Designing a minibinder against PhnG

The target is PhnG, a protein of the phosphonate C-P lyase system, from a Rhodocyclales bacterium. Its site combines an exposed sheet edge with neighboring helices and loops, and the 93-residue binder starts with a strand paired along that edge. All structures and outcomes here are computed predictions of the interface, not measurements.

Target sequence: MTNIADRRTALGIMARSPAGLLAERFARMEESPAFTWLRKPETGTLMLRGRIGGEGELFNVGEATLTRCTLRIADGTVGVGTVLGRNAAKAQQVALCDALLQRPESAGRVLAEVVGPLAEAEHARHTQEAAEIAASRVDFFTVARGED

Starting binder: GTLRFFQDISALLEASKLPGSKISLEQNEDTGSIDINLGFYKDKKRAQQALKEVKANPNFRLPLSVKKDPDSDTYILKAKLEFDAVEVEERLQ

This is the structural model for those sequences.
Amino acid sequence: MTNIADRRTALGIMARSPAGLLAERFARMEESPAFTWLRKPETGTLMLRGRIGGEGELFNVGEATLTRCTLRIADGTVGVGTVLGRNAAKAQQVALCDALLQRPESAGRVLAEVVGPLAEAEHARHTQEAAEIAASRVDFFTVARGED
Amino acid sequence: GTLRFFQDISALLEASKLPGSKISLEQNEDTGSIDINLGFYKDKKRAQQALKEVKANPNFRLPLSVKKDPDSDTYILKAKLEFDAVEVEERLQ
Repeated sequence: MTNIADRRTALGIMARSPAGLLAERFARMEESPAFTWLRKPETGTLMLRGRIGGEGELFNVGEATLTRCTLRIADGTVGVGTVLGRNAAKAQQVALCDALLQRPESAGRVLAEVVGPLAEAEHARHTQEAAEIAASRVDFFTVARGED
Repeated sequence: GTLRFFQDISALLEASKLPGSKISLEQNEDTGSIDINLGFYKDKKRAQQALKEVKANPNFRLPLSVKKDPDSDTYILKAKLEFDAVEVEERLQ
């Protein structure tokens, strides 16, 4: 069972979520805390590196764009948002939710309104993708057996 | 001046030792998500067999799919990168 209250887990779920869905869930929370930037949203490069067989040298497989920010809400709690692509709004929303998750008085709301629904949506997407793969295999068998 | 981040995908590369394996990276412009093309196959059956072999690898946990290349008669085995924000932070340059 995935523990969505775990900070690493929650950050991952939000970062992988479609930006529109995250924005919708964030808006439903009806909370937009005042904050200051510790690090304004900045686009950076994610280098994907690896090696084959453990003996090869580490090499760059490719590069991608990400957006990162860091903010502090009124009580001093710090939130971090790091998301793929160029998306300052998404990074900000992730950072705000991250900060609120660390506060006992708001963590339950963020889990209920944002992270939980996003986790359910992610699970639904994975289930749909698996069903499409399975249906494709069934379609192949059906075509071959439907024969001419 | 640009911040640089790293993510280690060696476990995925290990899975790429299958026949027909070629590795390339694509980032979706609208969502930012990253697909990694693991291999190119001349028919769907071979691509799906490769998918089964990668899924059998105990060190591989990424979502997999098979997609037809619209511009050729090839099928592409794709893995969706699981973005790990904590790992990325730990590997800041």

Substitutions are always in the binder, and each mutant is compared with the working design, the best one so far.

1. For Gln48→Val + Phe83→Tyr, the predicted effect on binding is neutral. Val48 gives up glutamine's contact with target Phe140. Tyr83 keeps its ring against target Ala15, Thr82 and Leu84 but leaves Leu46, Leu66 and Val83. This largely nonpolar patch seems to tolerate the hydroxyl, and the starting binder stays the working design.

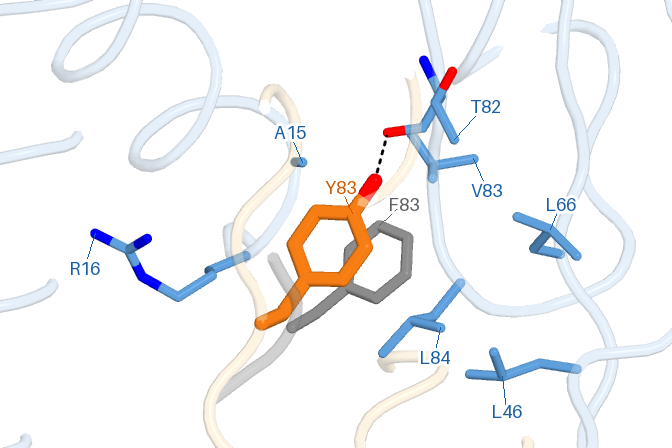
Phe83→Tyr near target Ala15, Leu46, Leu66, Thr82 and Leu84, with the old side chain gray, the new one orange and target residues blue. Here and below, any dashes link polar atoms that lie close in one sampled model; some don't hold up in repeat predictions, and the text doesn't count them.

2. With Gly1→Lys + Phe83→Met, modelled binding appears greatly diminished. No reliable pose emerges, so the new contacts are unknown. Gly1 only grazed target Glu42, whereas Phe83 filled a broad patch. Trading a flat ring for a flexible chain is the likelier cause, though it is not tested alone.

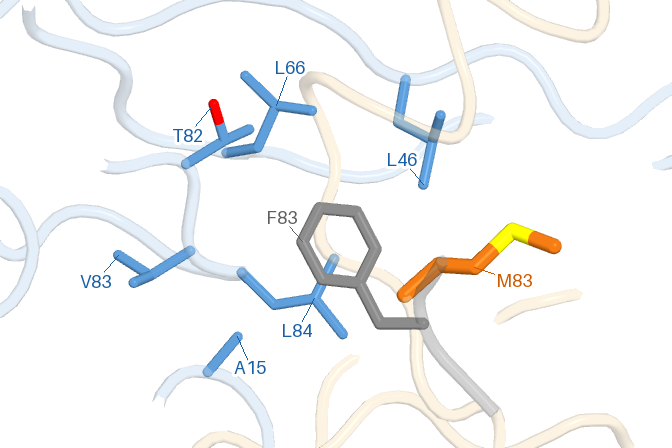
Phe83→Met, overlaid on the earlier pose, near target Ala15, Leu46, Leu66 and Leu84.

3. If Ile9→Asp + Ile34→Leu is introduced, the predicted verdict is no real change. Asp9 loses isoleucine's packing with target Leu48 and Val61 and its backbone hydrogen bond to Arg49. Leu34 retains only target Leu84. The pose shifts, and the contacts don't explain why these losses cost so little.

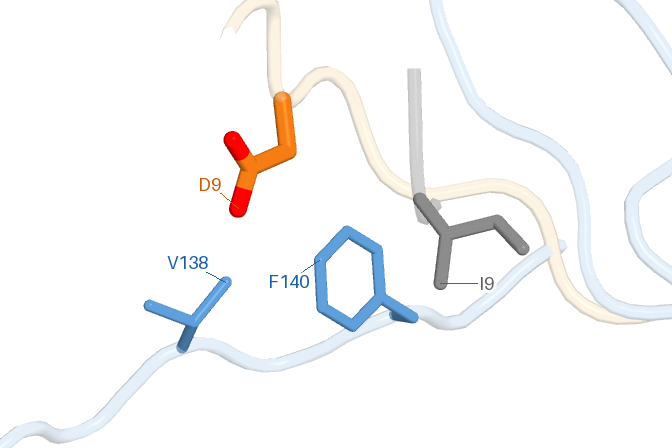
Ile9→Asp, with the old binder overlaid on the new pose, and target Val138 and Phe140.

4. The Leu51→Ser + Asp84→Ser mutant is expected to bind less tightly than the working design. Position 51 has no lasting target contact either way, but Ser84 cannot replace aspartate's salt bridge to target Arg8. The pose moves and binder Phe83 leaves target Leu66. The lost charge pair is plausibly responsible, although removing a helix leucine could also disturb the fold.

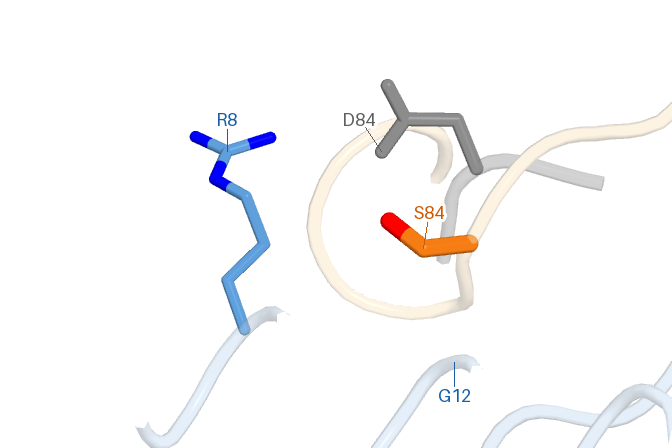
Asp84→Ser beside target Arg8 and Gly12.

5. In the Gly32→Lys + Lys52→Arg + Glu82→Asp mutant, predicted binding is far weaker, with no dependable pose. Previously, Glu82 lay against target Arg16, Lys52 made no steady contact, and Gly32 skimmed target Leu84 and Gly85. A lysine may not fit where glycine sat, but the three effects cannot be separated.

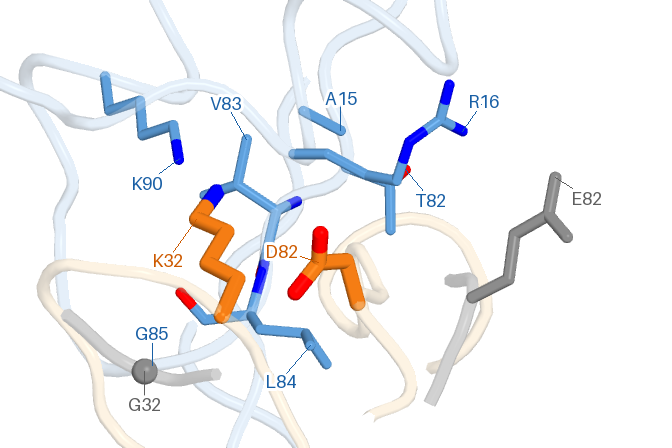
Glu82→Asp and Gly32→Lys, overlaid on the earlier pose, near target Arg16, Leu84 and Gly85.

6. The computed call on Glu14→Val + Gln27→Thr is neutral. Val14 drops a faint contact with target Gly53. The shorter Thr27 still touches target Ala64 but loses glutamine's hydrogen bond to the Thr65 backbone. That bond looks dispensable here, perhaps offset by binder Glu29 reaching target Gly85.

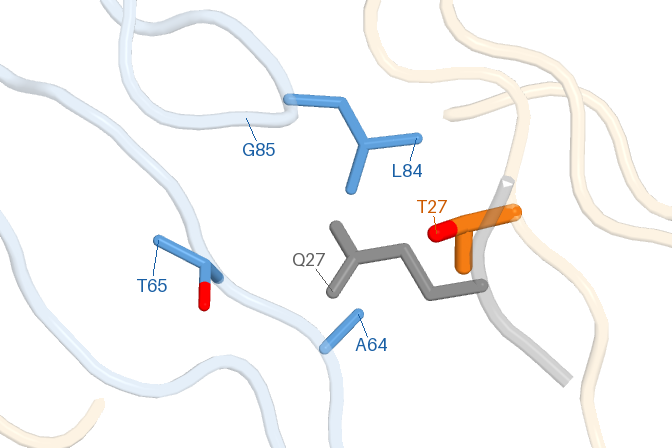
Gln27→Thr beside target Ala64 and Thr65.

7. In the presence of Gln27→Tyr + Glu89→Lys, predicted binding falls sharply, and the model cannot place the binder with confidence. Glu89 had a salt bridge to target Arg68 and a hydrogen bond to Thr82, so lysine would bring like charges together. Tyr27 might also crowd target Ala64 and Thr65. Either could be responsible.

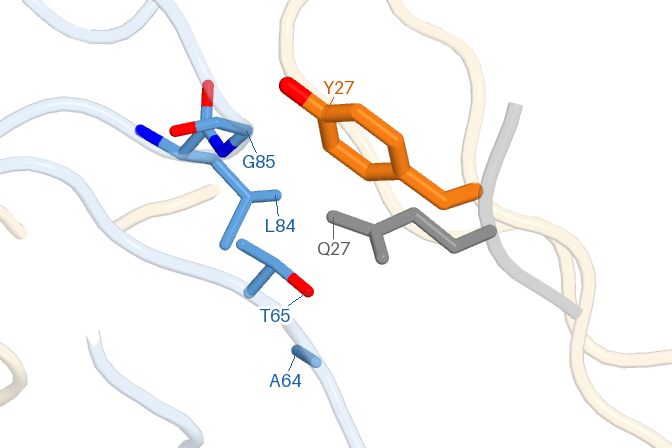
Gln27→Tyr near target Ala64, Thr65, Leu84 and Gly85.

8. If Phe5→Tyr + Phe6→Tyr + Val86→Trp is introduced, the prediction is improvement. Tyr5 keeps its backbone hydrogen bonds to target Thr45 and Met47 and its packing with Leu66 and Arg68, though not Leu46. Tyr6 covers target Met47 and Arg49 as before. Where valine reached only target Arg8, Trp86 spreads across Arg7, Arg8 and Leu11. A broad ring suits leucine and arginine's long stem, making this the likeliest contributor. All three carry forward into the working design.

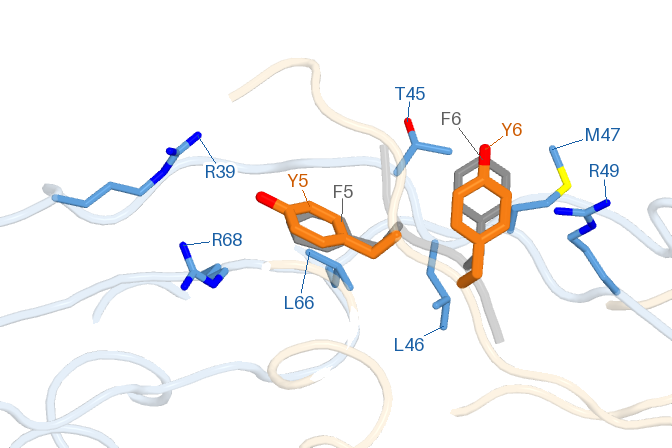
Phe5→Tyr and Phe6→Tyr along target Thr45, Met47, Arg49, Leu66 and Arg68.

9. The Tyr5→Ile + Gln27→Ser + Ile34→Trp mutant should, by prediction, bind far less tightly. Ile5 preserves the strand pairing and touches target Leu46 but loses Arg68. Ser27 no longer reaches target Ala64 or Thr65. Trp34 adds target Leu46 to isoleucine's contacts, yet its bulk may strain the fit. The contacts alone don't account for so large a drop.

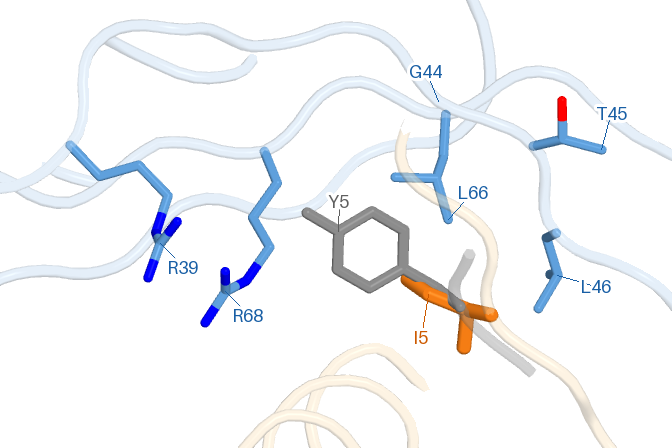
Tyr5→Ile near target Thr45, Leu46, Leu66 and Arg68.

10. In the Leu13→Tyr + Leu64→Phe mutant, modelled binding is about as strong as in the working design. Tyr13 holds target Ile52 but releases Gly50 and Phe59, and Phe64 loses a marginal contact with target Ile133. As the pose shifts, binder Leu12 takes over Phe59, which may compensate. Neither substitution is kept.

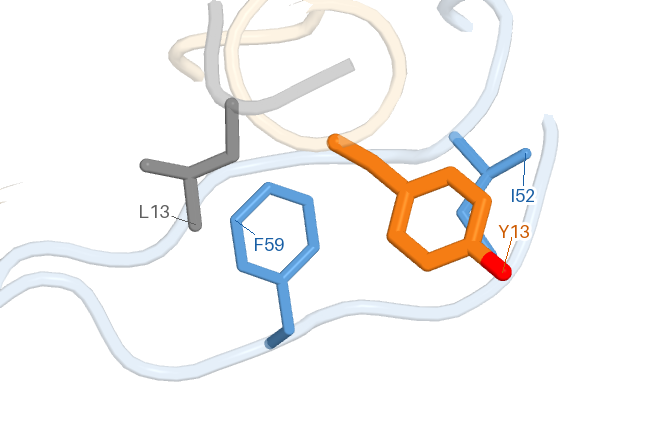
Leu13→Tyr, with the old binder overlaid on the new pose, beside target Ile52 and Phe59.

11. For Glu82→Asp + Ala85→Pro, the predicted call is favorable. Asp82 maintains a salt bridge with target Arg16, despite sitting near the like-charged Glu122. Alanine touched only target Leu11, while Pro85 also fits against Gly12, Ala15 and Thr82 and may stiffen the loop. Binder Glu87 and Glu90 gain salt bridges to target Arg8 and Arg39, as Glu89 loses its bridge to Arg68. Both substitutions are kept, which suggests Asp82 alone did not sink mutant 5.

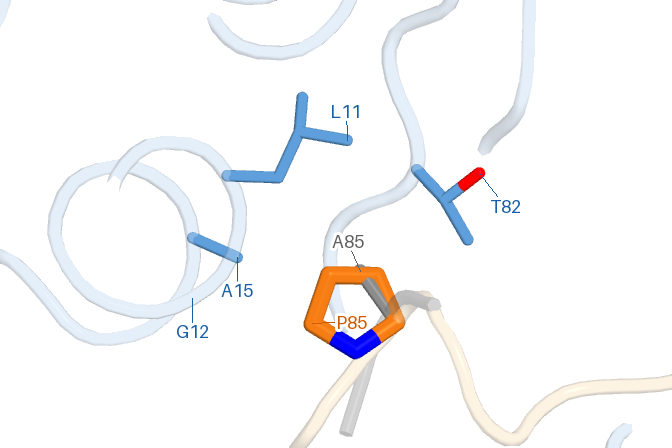
Ala85→Pro against target Leu11, Gly12, Ala15 and Thr82.

12. With Leu3→Pro + Glu14→Ser, computed binding appears enhanced. Pro3 retains the contact with target Glu42 and the backbone hydrogen bond to Thr45, and adds Gly44. Ser14 gives up hydrogen bonds that Glu14 makes in the working design to the target Gly53 and Gly54 backbone. Binder Phe83 and Val88 both gain target Leu66. Proline may help by ordering the approach to the paired strand, though it is not isolated. Both join the working design.

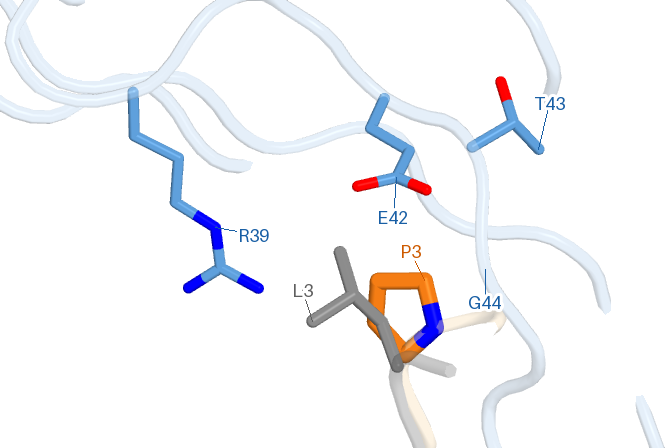
Leu3→Pro near target Glu42, Thr43 and Gly44.

13. If Leu13→Ala + Asp43→Ser is introduced, the predicted verdict is impairment. Leucine lay across target Gly50, Arg51 and Phe59, whereas alanine reaches only Ile52. Since tyrosine was tolerated, this position may need bulk more than a particular shape. Position 43 has no steady target contact, but binder Tyr5 also loses its hydrogen bond to target Arg39.

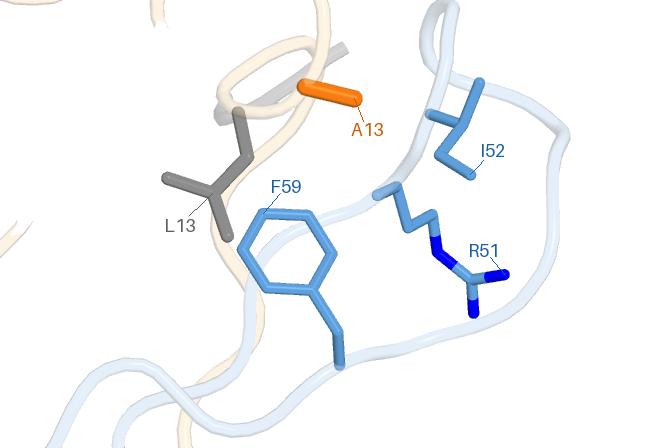
Leu13→Ala, with the old binder overlaid on the new pose, near target Arg51, Ile52 and Phe59.

14. The Gly20→Pro + Leu25→Met mutant is expected to bind about as well as the working design. Pro20 newly meets target Ile52 and Phe59, and the longer Met25 adds target Val61 and Ala64 to leucine's contacts. Losses elsewhere, including binder Lys80's salt bridge to target Glu129, may cancel the extra packing. The working design stands.

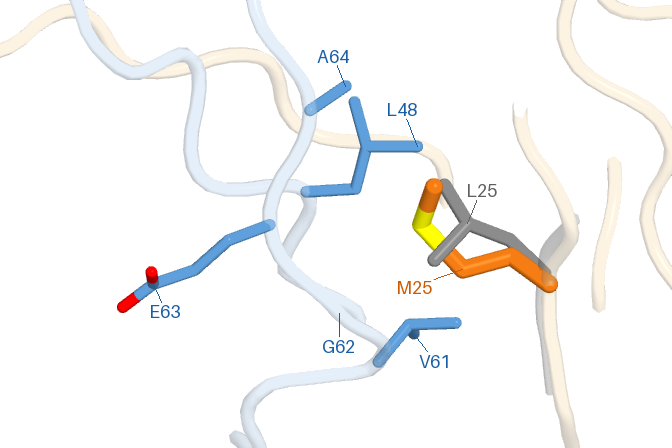
Leu25→Met over target Leu48, Val61, Gly62, Glu63 and Ala64.

15. In the Leu12→Asn + Ser33→Thr + Asp43→Ser mutant, predicted binding is weaker. Unlike leucine, Asn12 reaches the target, touching Gly53 and Gly54 and hydrogen-bonding to the Gly53 backbone. Thr33, like serine, just brushes target Leu84. However, hydrogen bonds from binder Ser10 to target Arg51 and from Tyr5 to target Arg39 disappear. Asp43→Ser is shared with mutant 13, so an indirect effect from this noncontacting position is possible but unproven.

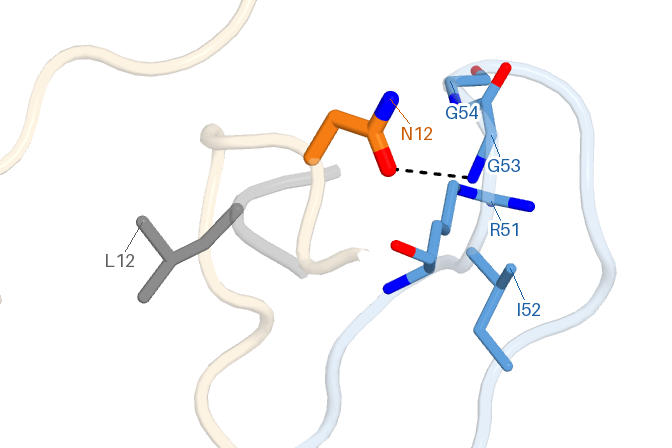
Leu12→Asn, with the old binder overlaid on the new pose, near target Gly53 and Gly54.

The best design overall is mutant 12, combining Leu3→Pro + Phe5→Tyr + Phe6→Tyr + Glu14→Ser + Glu82→Asp + Ala85→Pro + Val86→Trp. It is predicted to bind far better than the start, with a confidently modelled interface.

Final binder: GTPRYYQDISALLSASKLPGSKISLEQNEDTGSIDINLGFYKDKKRAQQALKEVKANPNFRLPLSVKKDPDSDTYILKAKLDFDPWEVEERLQ

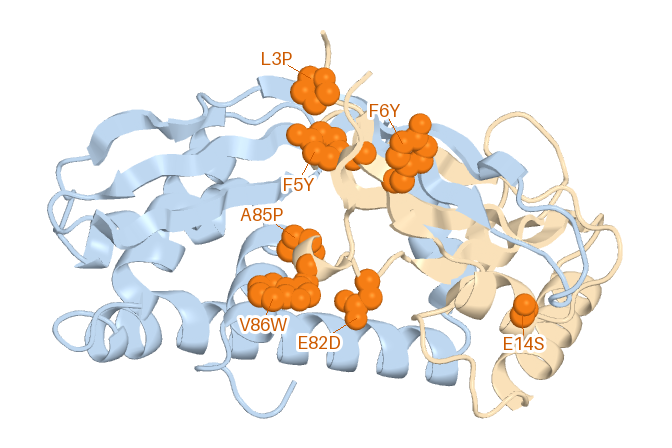
The final complex, with the target pale blue, the binder pale orange and side chains that differ from the start as orange spheres.

So what does PhnG want? The predictions favor a binder whose residues 3 to 9 pair with the backbone of target Thr45, Met47 and Arg49, with proline leading in and aromatic rings at 5 and 6. Nonpolar side chains at binder 9, 13, 25 and 34 cover the surface around target Leu48 and Phe59, with some latitude in identity. On the helical side, the favored loop has an aromatic ring at 83, a compact proline at 85 and a broad tryptophan at 86. Acidic residues at binder 82, 84, 87 and 90 meet target Arg16, Arg8, Arg39 and Arg68.

The predictions argue for caution about removing the ring at 83, neutralizing 84, reversing the charge at 89, shrinking 13, replacing Asp43 with serine, or adding bulk at 27, 32 or 34. Each of those changes came with other substitutions, so treat them as warnings rather than isolated effects.